User: The target is Hypoxic response protein 1 from Symmachiella.

Target sequence: MKLIDIMTKNVEAVSVETTISAAANVMARHDIGFLPVIEGDKLVGTITDRDIVVRGLAENNNPTTTPVNEIMTKCLETLSPDEDVEQAAALMQEKQIRRLVLQDRDGRYVGVVSLGDIAQHAHDWKMSGESLDKICEPVATGP

Starting binder sequence: GESDEDDRELRRRLRRIVRKIASVAGRPQYKFLLRIAADYLDGQIDYERLLEILESILESFEQ

Advisor: All structures and outcomes discussed here are computed predictions, unverified by measurement.

User: What happens when the binder gets L14I and R35E?

Advisor: The predicted loss is large, so the starting design remains the incumbent. Binder L14, in helix 1, rests against target L57 and A58, while binder R35, in helix 2, hydrogen-bonds to the backbone of target A28. The variant has no reliable placement. Glutamate cannot donate that hydrogen bond, which may contribute.

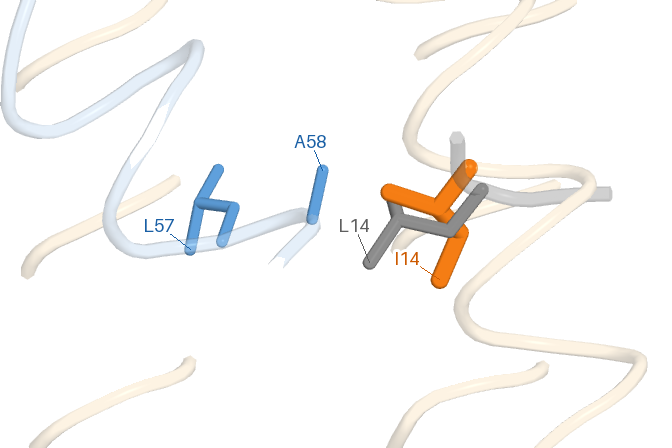
L14I beside target L57 and A58, with the old side chain gray, the new one orange and target residues blue. Only one of the repeated predictions is pictured each time, with dashes for its possible hydrogen bonds; the discussion ignores those that don't recur across predictions.

User: What about R27Y with L33T?

Advisor: Predicted affinity falls sharply. Binder R27 sits near the like charges of target R98 and R99, and binder L33 grazes target V53. Removing that repulsion looks reasonable, but the variant finds no convincing position, and the contacts do not explain why.

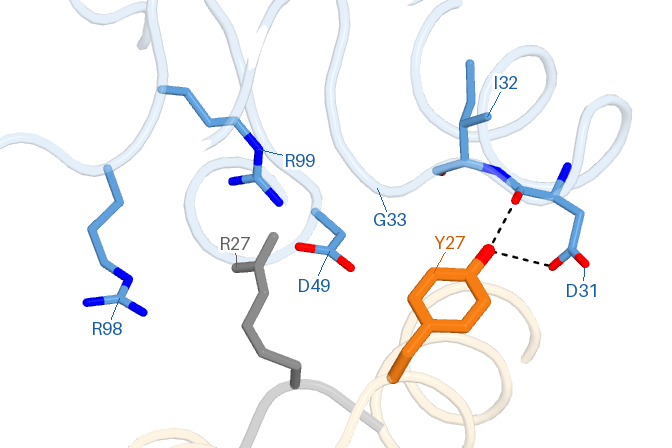
R27Y near target D49, R98 and R99.

User: How do R11Y and A38R fare?

Advisor: This variant is predicted to bind far more weakly. In the incumbent, R11 hydrogen-bonds to target N61 and A38 nestles against target A24. The new arrangement is uncertain, but a long, charged arginine may fit poorly where alanine sits.

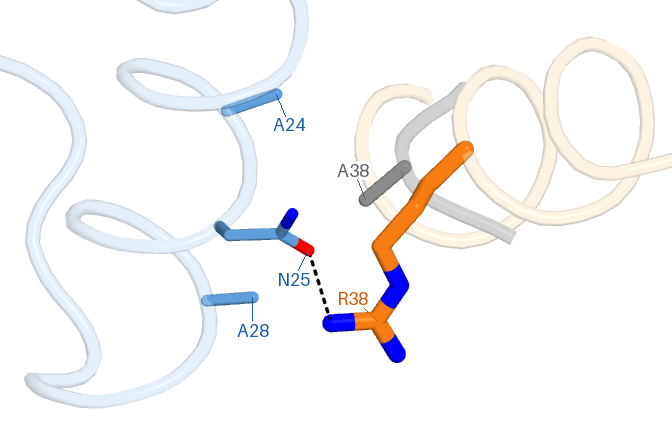
A38R beside target A24, N25 and A28.

User: And R11I, K31L, A37G and L50V together?

Advisor: They bring a large predicted loss, with no dependable docking. Leucine cannot reproduce binder K31's salt bridge to target D31, nor isoleucine R11's hydrogen bond. Binder A37 and L50, both beside target L57, also shrink, and glycine may loosen helix 2. Any of these could matter.

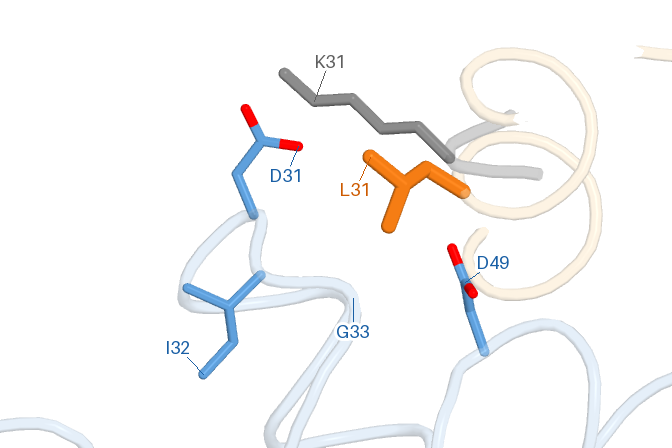
K31L near target D31, I32 and D49.

User: What do R11Q, Y30Q, L33Y and A38Q do?

Advisor: They are predicted to weaken binding greatly. Binder Y30 lies across target D49, R50 and V53 and hydrogen-bonds to R50. Glutamine may cover that surface less well than a ring, though the unresolved placement and accompanying mutations leave the cause open.

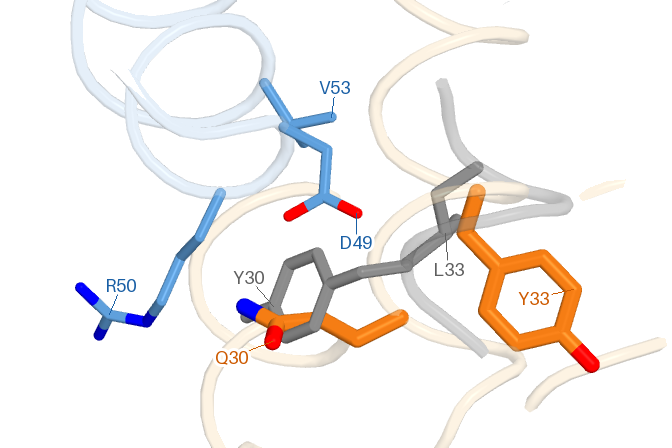
Y30Q and L33Y near target D49, R50 and V53, with the variant overlaid on the incumbent's pose.

User: How about L14A and Y40S?

Advisor: Predicted affinity is much lower. Binder L14 and Y40 meet target L57 from different helices. The variant cannot be placed with confidence, plausibly because its shorter side chains leave that hydrophobic leucine poorly covered.

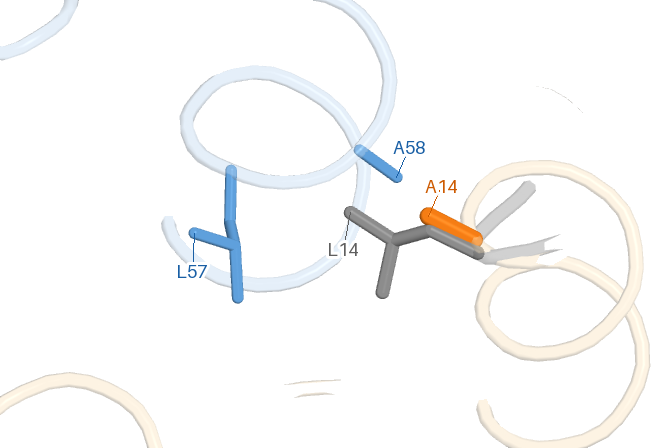
L14A near target L57 and A58, with the variant overlaid on the incumbent's pose.

User: What comes of R27E and Y30W?

Advisor: Predicted affinity rises, and this variant becomes the incumbent. Binder E27 only brushes target R99, but the positive charge beside target R98 and R99 is gone. Binder W30 keeps tyrosine's packing against target R50 and V53 and reaches V54, giving up the D49 contact and the hydrogen bond to R50. Reduced repulsion and broader hydrophobic coverage could both help, and neither mutation can take sole credit.

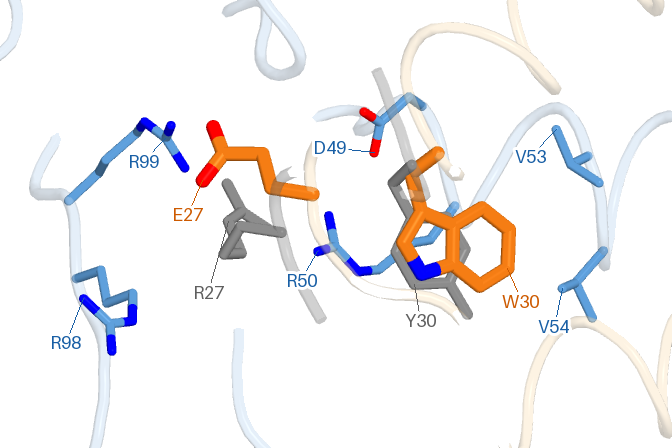
Y30W and R27E with target R50, V53, V54, R98 and R99.

User: On that background, what about L14F and L50K?

Advisor: The pair gives a large predicted loss. Both binder leucines, from helices 1 and 3, normally lean on target L57. No trustworthy arrangement emerges, but a bulkier ring and a new charge may suit this nonpolar cluster poorly.

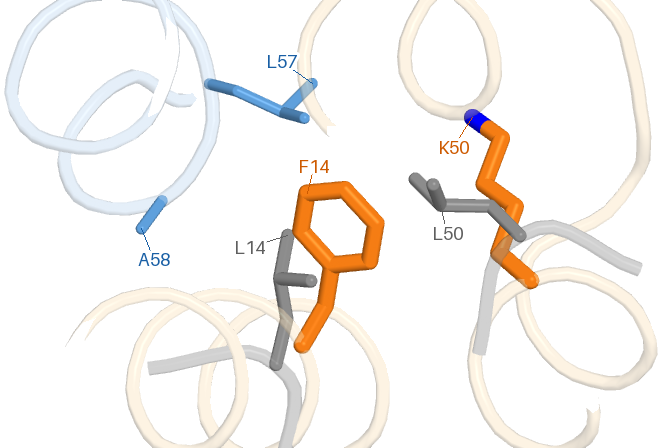
L14F and L50K near target L57 and A58, with the variant overlaid on the incumbent's pose.

User: What if the mutations are R15T, L33F, L34F and A38L?

Advisor: The binder is predicted to bind much more weakly. Every mutated position keeps its partners: binder F34 still meets target A24, M27, D49 and I52, and binder L38 even adds target A28. Elsewhere, however, binder V18 loses target A58, and binder L41 loses target I20 and T64. The added bulk may prop those neighbors away from the surface.

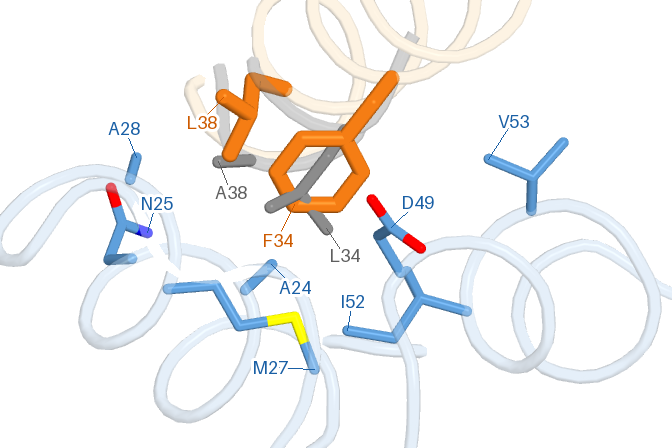
L34F and A38L among target A24, M27, A28, D49 and I52.

User: How does a variant with R11S, L14S, A37P and D42I compare?

Advisor: Its predicted affinity is far lower, and it docks differently. Binder positions 11 and 14 leave target N61, L57 and A58 for target D49. Binder P37 and I42 make no lasting contact, so D42's hydrogen bonds to target S21 and N25 disappear. Proline may distort helix 2, while serine lacks leucine's hydrophobic bulk.

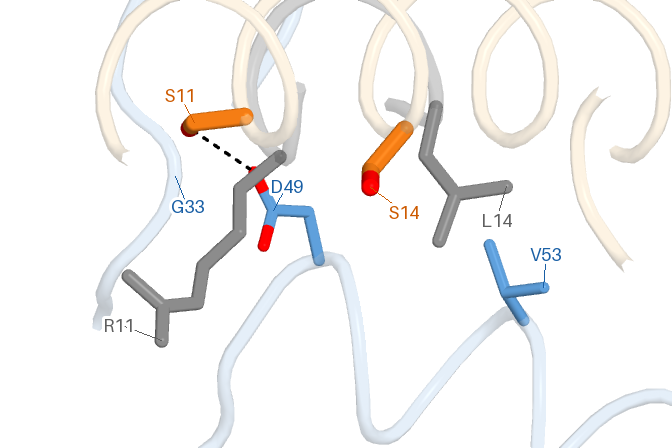
L14S and R11S near target G33, D49 and V53, with the old binder overlaid on the new pose.

User: And W30E with R35P?

Advisor: Predicted affinity falls steeply, and the binder's position becomes uncertain. Binder W30 covers target R50, V53 and V54, and glutamate is probably a poor partner for those valines. Binder R35 only skims target A28 in this incumbent, but proline could disrupt the helix itself.

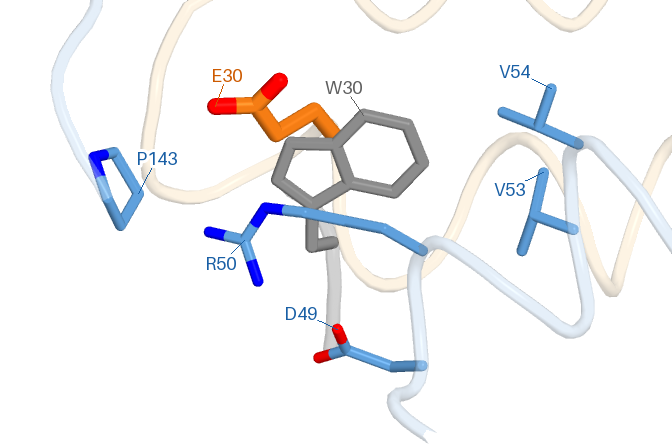
W30E near target R50, V53 and V54, with the variant overlaid on the incumbent's pose.

User: What follows from L14F, R15H, V18Q and L34A?

Advisor: A large predicted loss follows, without a well-defined complex. Binder L34 fills the space among target A24, M27, D49 and I52, which alanine would probably leave partly empty. The other mutations alter helix 1 where it meets target V54, L57 and A58, so the blame may be shared.

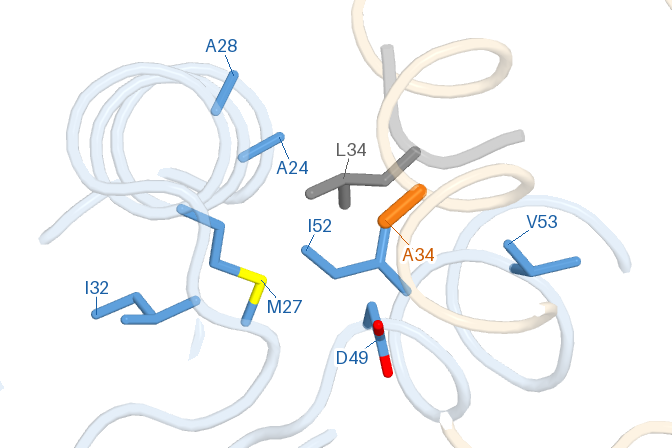
L34A among target A24, M27, D49 and I52.

User: What about L14M and K31Y?

Advisor: These are predicted to weaken binding substantially. Tyrosine lacks the charge behind binder K31's salt bridge to target D31, and methionine puts a more flexible chain beside target L57 and A58. The missing charge is a plausible cause, but the new contacts cannot be assigned reliably.

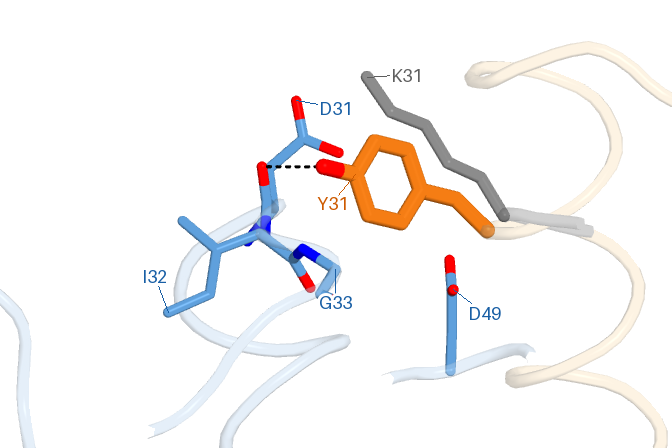
K31Y near target D31, I32 and D49.

User: How do K31R, A37V, A38V and L41W fare?

Advisor: This variant is predicted to bind more tightly and becomes the incumbent. Binder R31 keeps lysine's salt bridge to target D31, adds one to D49, makes backbone-involving hydrogen bonds with both, and touches target I32. Binder W41 retains target I20, S21 and P63, trading T64 for the hydrophobic I52 and L57. Binder V37 makes only glancing contact, and V38 stays against target A24.

Elsewhere, binder R19 pairs with target E59, binder R11 meets target N60, and binder W30 reaches target D49. Binder L14 and R15 lose their packing against target A58, and binder D42 its hydrogen bond to target S21. Arginine's broad charged group and tryptophan's large ring may explain the predicted gain, but no mutation is isolated.

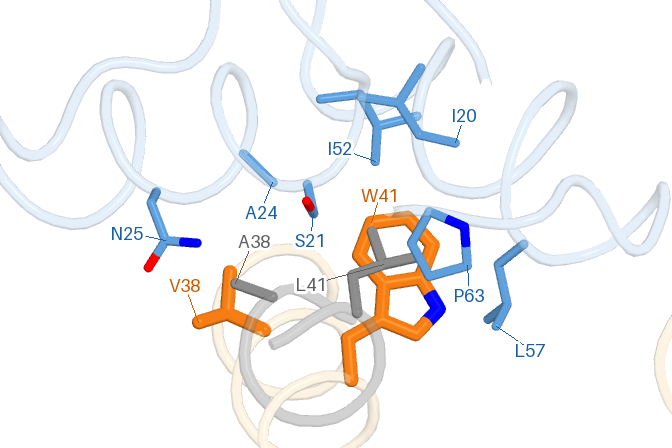
L41W and A38V with target I20, S21, A24, I52, L57 and P63.

User: From there, what do R11Q, R31D, L34Q and V38I do?

Advisor: Predicted affinity falls a long way, and the binder shifts. Its positions 11 and 31 lose stable contact, its Q34 moves to target L57, A58 and N61, and its I38 moves to target E59. Salt bridges from binder R19 to target E59 and binder E27 to target R99 vanish. Target D31 and D49 likely repel the new aspartate, and polar glutamine may be unsuited to leucine's largely hydrophobic site.

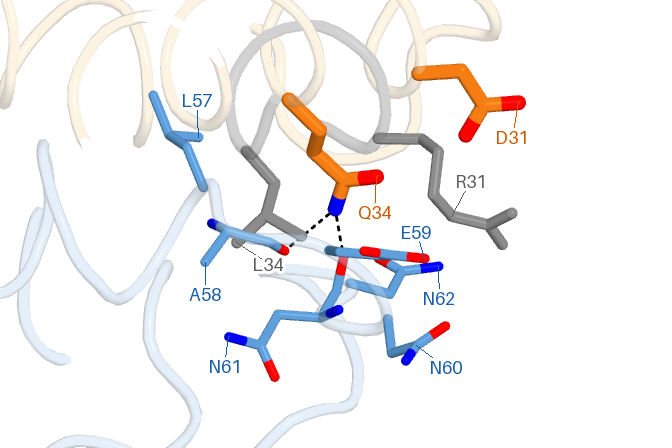
L34Q and R31D with target L57, A58, E59 and N61, the old binder overlaid on the new pose.

User: And R11Y, L14F, R15H and W30F?

Advisor: The result is a large predicted loss. Binder F14 and F30 keep their predecessors' partners, Y11 and H15 gain hydrogen bonds to the target backbone, and binder L33 and V38 add packing. Yet binder V18 loses target V53 and V54, and binder R31 loses its packing against target D31. Those losses may outweigh the additions, though the contacts do not clearly explain so large an effect.

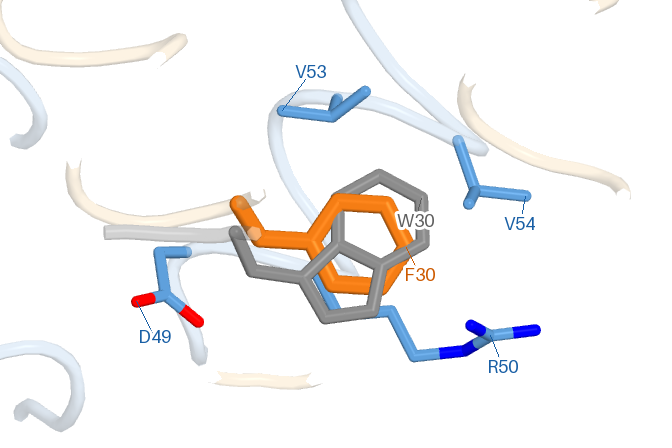
W30F beside target D49, R50, V53 and V54.

User: Which design is best overall, and what does this target want from a binder?

Advisor: The best carries R27E, Y30W, K31R, A37V, A38V and L41W, and its predicted affinity is far higher than the starting design's.

Final binder sequence: GESDEDDRELRRRLRRIVRKIASVAGEPQWRFLLRIVVDYWDGQIDYERLLEILESILESFEQ

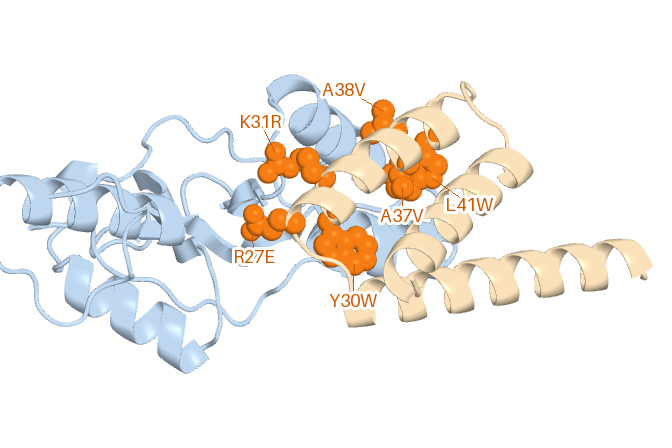
The whole final complex, with the target pale blue, the binder pale orange and side chains that differ from the start as orange spheres.

The predictions favor an interface carried mainly by binder helix 2, with tryptophan at 30 over target V53 and V54, leucine at 34 against target A24, M27 and I52, and tryptophan at 41 between target I20, L57 and P63. Compact nonpolar side chains suit binder positions 37 and 38. Binder L14, Y40 and L50 surround target L57, while binder V18 covers target V53, V54 and A58.

They also favor complementary charges: binder R31 toward target D31 and D49, binder E27 toward target R98 and R99, and binder R19 toward target E59.

The predictions disfavor variants that make the binder's hydrophobic contacts small or polar, remove the positive charge at 31, crowd positions 33, 34 and 38, or put proline or glycine in helix 2. Because every variant combines mutations, these preferences at individual positions remain inferences.